Substitutions in a nanobody against a DUF1871 protein

The target was a DUF1871 domain-containing protein from Bacillales.

Target sequence: MEEYILVKSIIDEWDPIGLLGLGCPDDEYLPEIRDIVALLPHAKSVDELALRIRQVFIKWFEEFLSIEKCYPVALKIWEAAKKT

Starting nanobody: QVQLQESGGGLVQPGGSLRLSCAASGFTSSVIELSWVRQAPGEGREWVSYIRVRSGYIYYARSVKGRFTIARDNVKNTLYLLMDSLKSDDTAVYYCARITFDIDLGKPEVHWGQGTQVTVSS

Backbone model:
């Protein structure tokens, strides 16, 4: 669960849909976080991770996020995963 | 014109059961989440339960887990909250809510019902 906690903290701070800013419970991004944690060991670069994060959010929200918005979060997750 | 109408509240004894209903109409945007939120006197709002529409993920507050069940009927466009084993701490106004996302503004919007009173007392 260490990777889950790490990814959760980064995604929740990002709050790309604004759900946590509304005051919703902190489980709101659990499906997205679960998917991101599962794909982490298979991403070969930060660019690939950013693309896959974008795909996860399109899958669950119909929201269209640009790759440019996903890249900083992908970098944070990538660097944090290397330290563990 | 978006409208949410709750029903099914009332006075019940501890250990009793109630079923809340929330009929929705007028929604044209994609709905992200269907929720029950309660507010006890003098307290802030608490998300009791929600369904994430696309994933099907269901949340329950720790205080109600195992006693409350959220359900939806897409044909009737109605959200339900089945409440069993009610306690005095469950006394509150219960609101249904729907969260939509405004793509043009890039932000979420919450639509609230008027609320229905649930009172649990002996």

All structures and binding outcomes here came from computational prediction, not from measurement.

Carrying p.Ser30Thr, p.Glu33Ala, p.Ser55Thr and p.Ile99Leu (numbered sequentially along the chain), the binder was predicted to attach far less firmly than the starting design. Originally, its Ser30 hydrogen-bonded to target Glu62, its Glu33 lay near target Glu28, its Ser55 touched target Pro31 and Trp60, and its Ile99 met target Leu19 and Leu22. The variant could not be placed reliably, so no single substitution could be blamed. The start remained the running best.

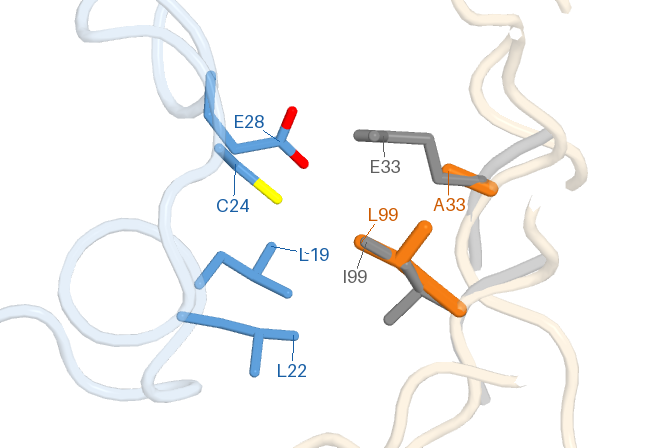
Binder p.Ile99Leu and p.Glu33Ala near target Leu19, Leu22, Cys24 and Glu28, with old side chains gray, new ones orange and target residues blue. Only one of the repeated predictions is pictured each time, with dashes for its possible hydrogen bonds; only those that persist from model to model count as bonds in the text.

Together, p.Arg54Lys, p.Ser55Leu, p.Phe101His and p.Val110Leu strengthened predicted binding, and all four were carried forward. In CDR2, Lys54 gave up arginine's salt bridge to target Glu62 but hydrogen-bonded to the target backbone at Ile58 as well as Lys59, while Leu55 lay against target Lys59 and Trp60. In CDR3, His101 traded packing against target Ile17 and Glu63 for a hydrogen bond to Glu63, and Leu110 only grazed target Leu22. Binder Arg52 also gained a salt bridge to target Glu28. The credit could not be divided from this design alone.

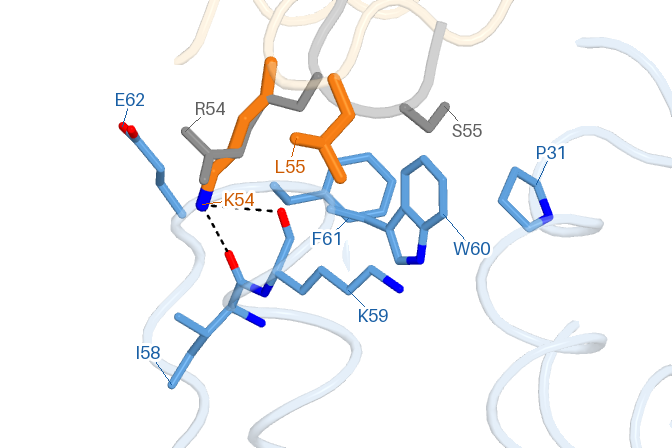
Binder p.Arg54Lys and p.Ser55Leu beside target Pro31 and Ile58 through Glu62.

In the next design, p.His101Tyr rendered the modelled binder stickier, giving a new running best. The hydrogen bond to target Glu63 disappeared, but the larger ring rested on target Ile17 and Phe64, and binder Ile32 and Ile103 also reached Phe64. This patch probably rewarded hydrophobic coverage more than a polar contact.

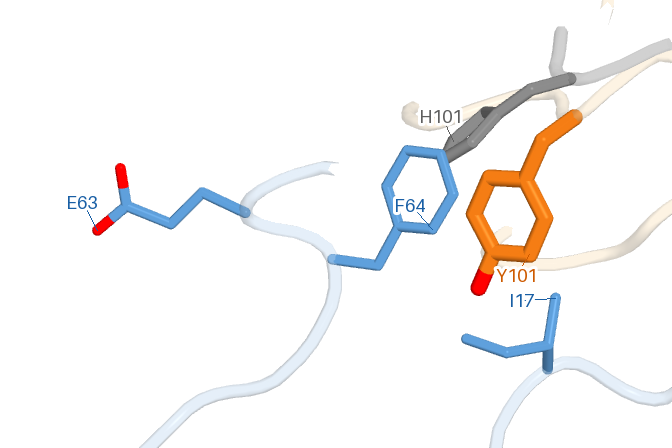
Binder p.His101Tyr among target Ile17, Glu63 and Phe64.

With p.Ser30Asn, p.Val31Thr, p.Glu33Arg and p.Leu55Ser, the binder was expected to hold on far less firmly than the running best. Its positions 30 and 31 made no lasting contact before or after. Its Arg33 replaced a like-charge pairing with a salt bridge to target Glu28, but its Ser55 lost target Lys59, and its Lys54 stopped packing against target Lys59 and Trp60. An attractive new charge pair was not enough to carry the set.

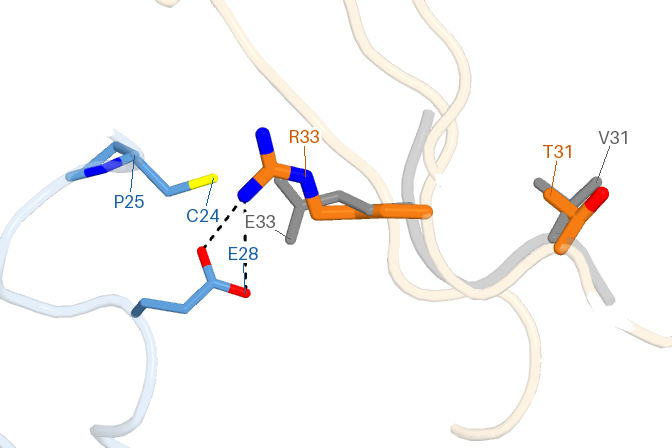
Binder p.Glu33Arg and p.Val31Thr with target Cys24, Pro25 and Glu28.

The combination of p.Ile32Trp, p.Leu55Asp, p.Ile99Trp and p.Tyr101Ile greatly weakened computed binding. The old side chains had all covered largely nonpolar surface, including target Phe61, Trp60, Leu19 and Ile17, respectively. No trustworthy arrangement emerged for the variant, so crowding by the tryptophans or a poorly accommodated aspartate remained only possibilities.

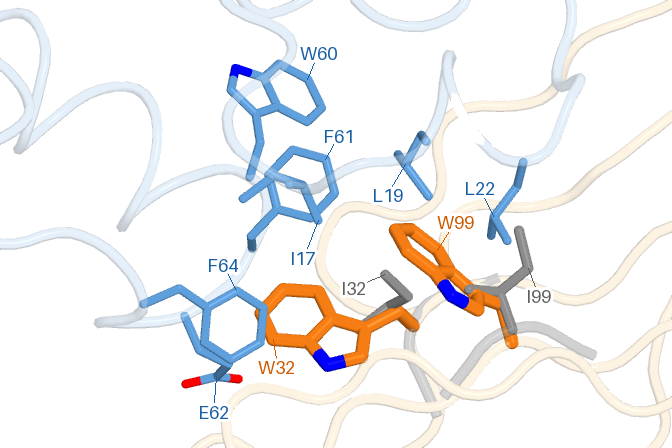
Binder p.Ile32Trp and p.Ile99Trp, laid onto the earlier pose, near target Leu19, Leu22, Phe61 and Phe64.

On its own, p.Pro108Ile made the binder less sticky in the prediction. The CDR3 proline had contacted target Ile17, Gly18 and Leu22, and isoleucine kept these and added Leu19. However, binder Tyr101 lost target Ile17, and binder Ile103 lost target Phe64. Proline's rigidity may have held the loop in a shape that served its neighbors.

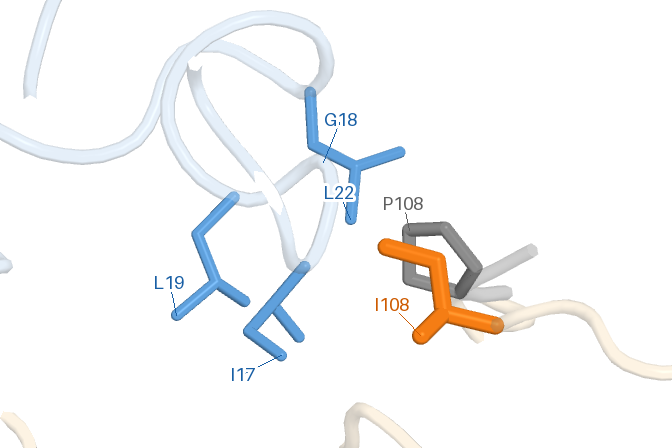
Binder p.Pro108Ile against target Ile17, Gly18, Leu19 and Leu22.

Carrying p.Leu110Ile, the binder was predicted to attach more firmly, and this became the running best. Both isomers touched target Leu22 from CDR3, while binder Lys54 regained a backbone hydrogen bond to target Lys59 that had lapsed when Tyr101 came in. Isoleucine branches closer to the backbone and may have fitted better, though the local contacts did not show why.

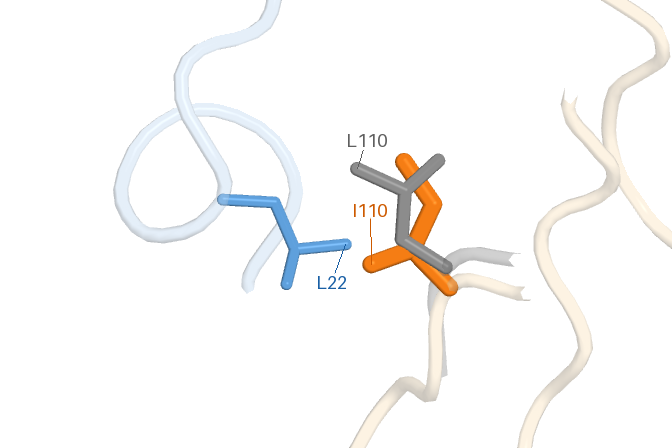
Binder p.Leu110Ile next to target Leu22.

At the same position, p.Ile110Phe sharply weakened modelled binding. Phenylalanine still met target Leu22, so the contacts left the drop unexplained. A broad, flat ring perhaps suited this spot less than a compact aliphatic group.

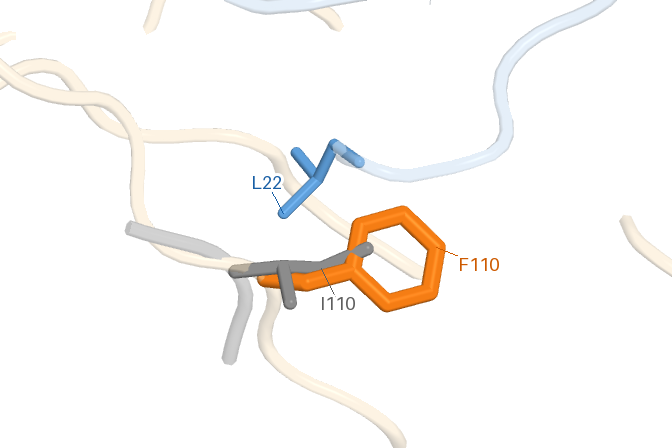
Binder p.Ile110Phe next to target Leu22.

In another design, p.Arg52Gly, p.Tyr59Lys, p.Ile103Thr and p.Pro108Gly left the binder far less sticky by prediction, with no dependable placement. The set removed the arginine that paired with target Glu28 and Glu32, the ring on target Pro25 and Asp27, the isoleucine on target Phe64 and the proline on target Ile17, Gly18 and Leu22. The glycines may also have loosened CDR2 and CDR3.

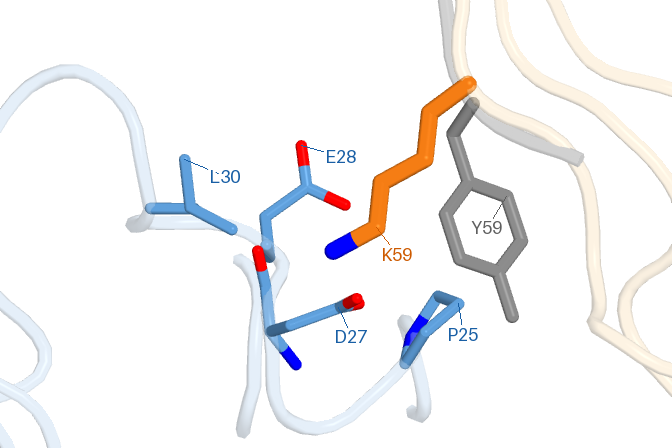
Binder p.Tyr59Lys, laid onto the earlier pose, near target Pro25, Asp27, Glu28 and Leu30.

With p.Arg52Tyr alone, the binder was expected to attach far less firmly. This CDR2 arginine had formed salt bridges with target Glu28 and Glu32, hydrogen-bonded to the Glu28 backbone and leaned on target Phe61. With tyrosine, no convincing complex formed, suggesting that a neutral ring could not replace a positive group beside these acids.

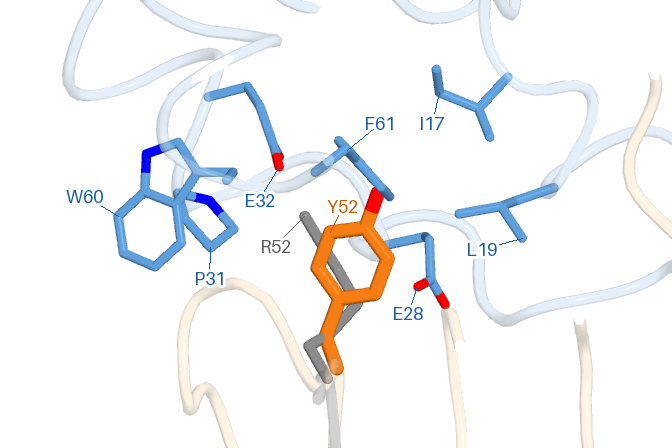
Binder p.Arg52Tyr, laid onto the earlier pose, near target Glu28, Glu32 and Phe61.

The substitution p.Lys54Ile weakened predicted binding. Lysine had hydrogen-bonded to the backbone of target Ile58, Lys59 and Phe61, where a helix runs into a loop. Isoleucine touched target Trp60, Phe61 and Glu62 but made none of those bonds, and binder Ile32 slipped off target Phe64. Carbonyls exposed at a helix end welcome an ammonium group, which probably explained lysine's advantage.

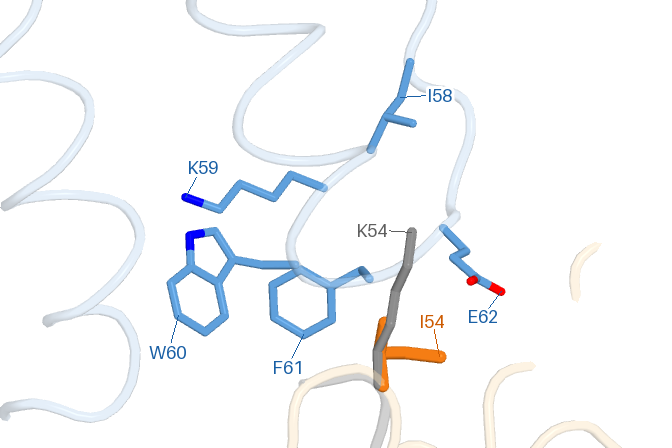
Binder p.Lys54Ile beside target Ile58 through Glu62.

The charge reversal p.Arg52Glu rendered the modelled binder much less sticky, and its position on the target became uncertain. A carboxylate in arginine's place would face target Glu28 and Glu32, presumably turning attraction into repulsion.

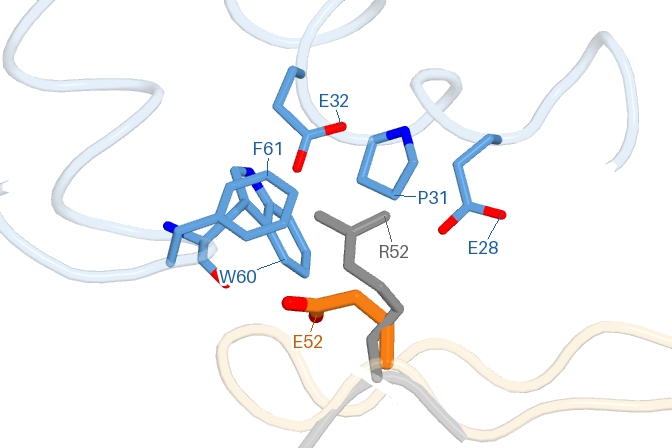
Binder p.Arg52Glu, laid onto the earlier pose, near target Glu28, Glu32 and Phe61.

Bearing p.Tyr50Asn, p.Lys54Tyr, p.Tyr57Phe and p.Pro108Val, the binder was computed to attach far less firmly. Its Tyr50 had covered target Pro25 and hydrogen-bonded to target Glu28, whereas asparagine scarcely reached either. Its Tyr54 lacked lysine's backbone bonds, its Val108 kept only target Ile17, and its Phe57 preserved the contact with target Pro31. Any of the losses could have contributed.

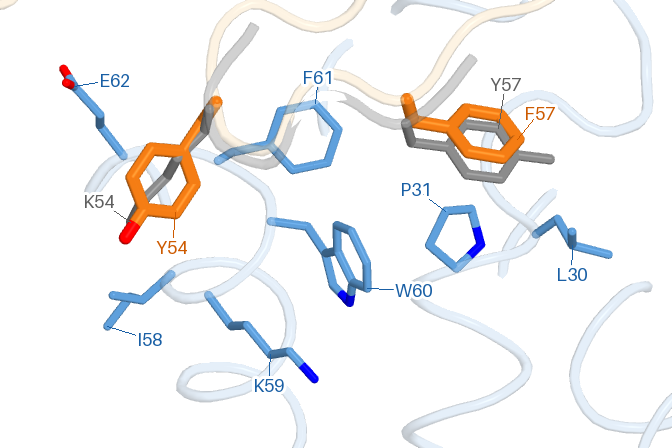
Binder p.Lys54Tyr and p.Tyr57Phe with target Leu30, Pro31 and Ile58 through Glu62.

Introducing p.Ile110Asp greatly weakened predicted binding and left no reliable docking geometry. Isoleucine had offered target Leu22 a nonpolar partner, and stripping water from a carboxylate there would likely be costly.

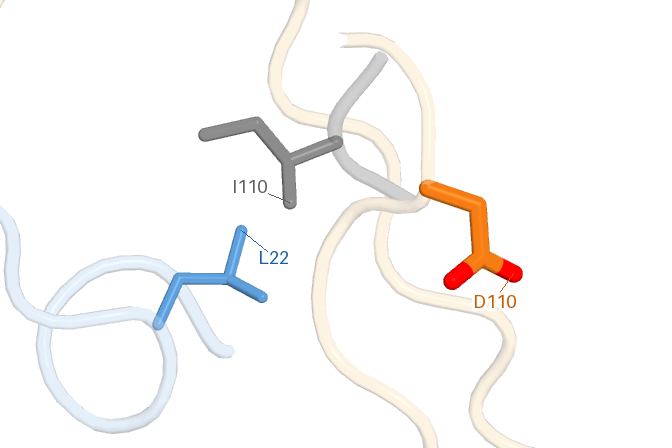
Binder p.Ile110Asp, laid onto the earlier pose, next to target Leu22.

Back in CDR2, p.Lys54Val made the modelled binder less sticky. Like isoleucine, valine touched target Trp60, Phe61 and Glu62 without lysine's backbone hydrogen bonds, and binder Ile32 again lost target Phe64. Nonpolar contact apparently could not make up for the missing donor.

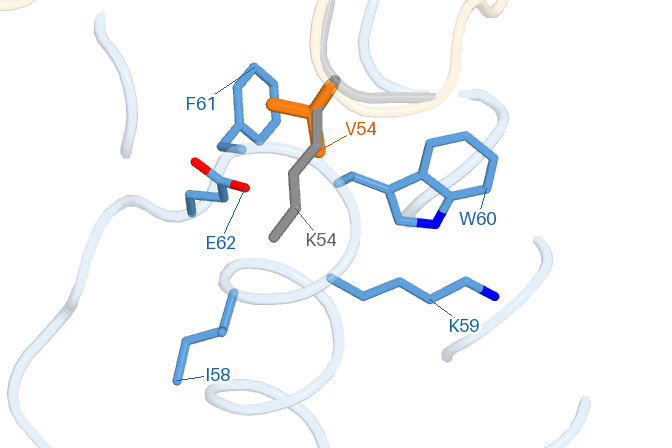
Binder p.Lys54Val beside target Ile58 through Glu62.

Carrying p.Tyr59Phe, the binder was predicted to attach about as firmly as the running best, which kept its tyrosine. The CDR2 ring stayed on target Pro25 but no longer reached target Asp27, and binder Lys54 lost its bond to the target Lys59 backbone. The hydroxyl seemed to contribute little.

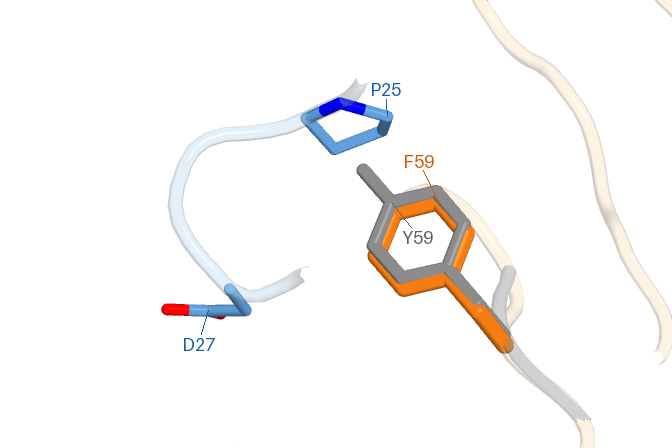
Binder p.Tyr59Phe by target Pro25 and Asp27.

Reverting with p.Leu55Ser weakened computed binding. Serine kept target Trp60 but lost target Lys59, and neighboring binder Lys54 lost its packing against both, along with its hydrogen bond to Lys59. Binder Tyr57 picked up target Trp60 without making good the loss. Leucine probably both covered this surface and helped seat the lysine.

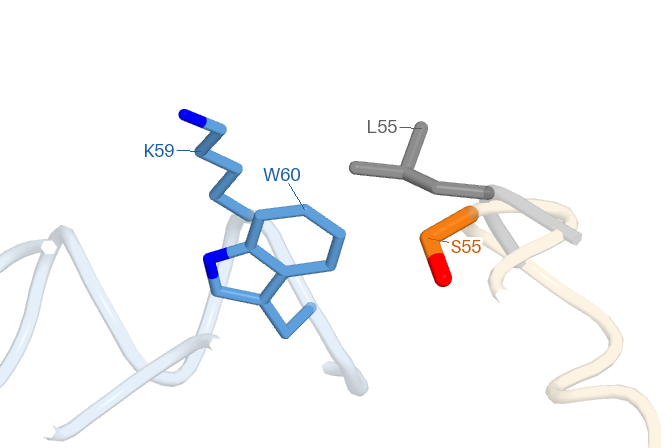
Binder p.Leu55Ser against target Lys59 and Trp60.

In CDR1, p.Glu33Met left the modelled binder about as sticky as before and was not kept. It removed a negative charge near target Glu28, but methionine only brushed that residue and target Cys24. Binder Trp47 gained a hydrogen bond to the target Gly23 backbone, while binder Lys54 lost packing against target Lys59. Either the repulsion was mild or these changes offset one another.

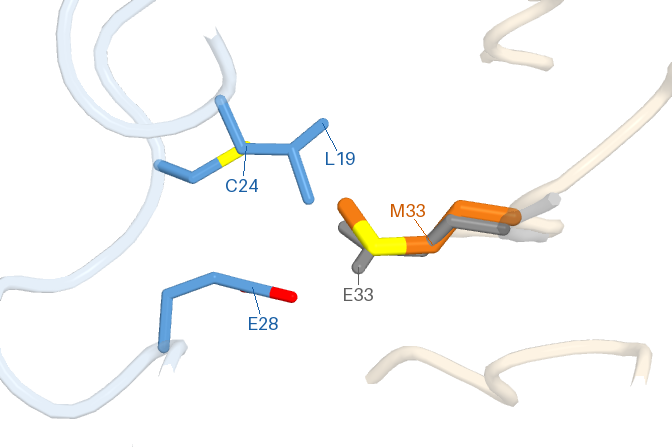
Binder p.Glu33Met near target Leu19, Cys24 and Glu28.

With p.Lys54Met, the binder was expected to hold on far less firmly. Methionine resembles lysine in reach but lacks its ammonium group. It touched only target Trp60 and Glu62, with no backbone hydrogen bonds, and binder Ile32 lost target Phe64. Unlike isoleucine and valine, it also missed target Phe61, which may account for the larger drop.

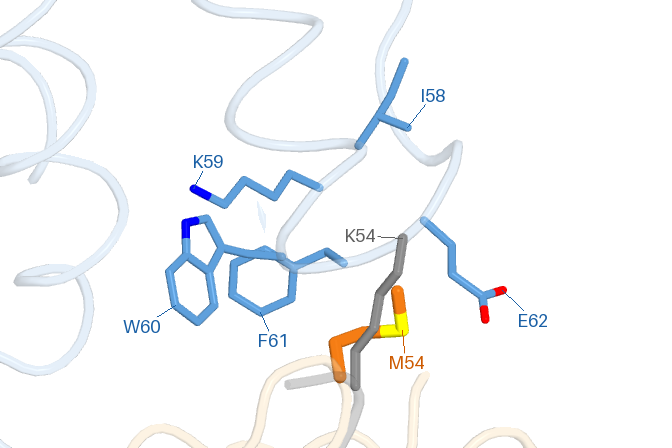
Binder p.Lys54Met beside target Ile58 through Glu62.

The best design overall differed from the start by p.Arg54Lys, p.Ser55Leu, p.Phe101Tyr and p.Val110Ile. It was predicted to bind far better than the start, with moderate confidence in the modelled interface.

Final nanobody: QVQLQESGGGLVQPGGSLRLSCAASGFTSSVIELSWVRQAPGEGREWVSYIRVKLGYIYYARSVKGRFTIARDNVKNTLYLLMDSLKSDDTAVYYCARITYDIDLGKPEIHWGQGTQVTVSS

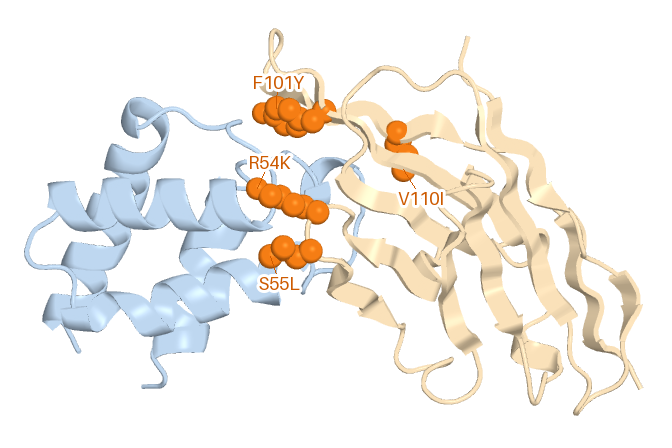
The whole final complex, with the target pale blue, the binder pale orange and side chains that differ from the start as orange spheres.

The predictions favored positive charges at two places in the binder's CDR2: Arg52 against target Glu28 and Glu32, and Lys54 donating hydrogen bonds to the target backbone at Ile58, Lys59 and Phe61, with nonpolar Leu55 alongside. Binder Trp47, Tyr50 and Tyr57 supplied aromatic contacts from target Gly23 to Pro31, though none was tested alone, and either tyrosine or phenylalanine served at binder position 59. In CDR3, the predictions favored aromatic Tyr101 over target Ile17 and Phe64, rigid Pro108, and compact, hydrophobic Ile110 joining Ile99 on target Leu22. They argued against losing the charge at binder position 52 or 54, shrinking 55 to serine, replacing the proline at 108, or putting an aromatic ring or an acid at 110.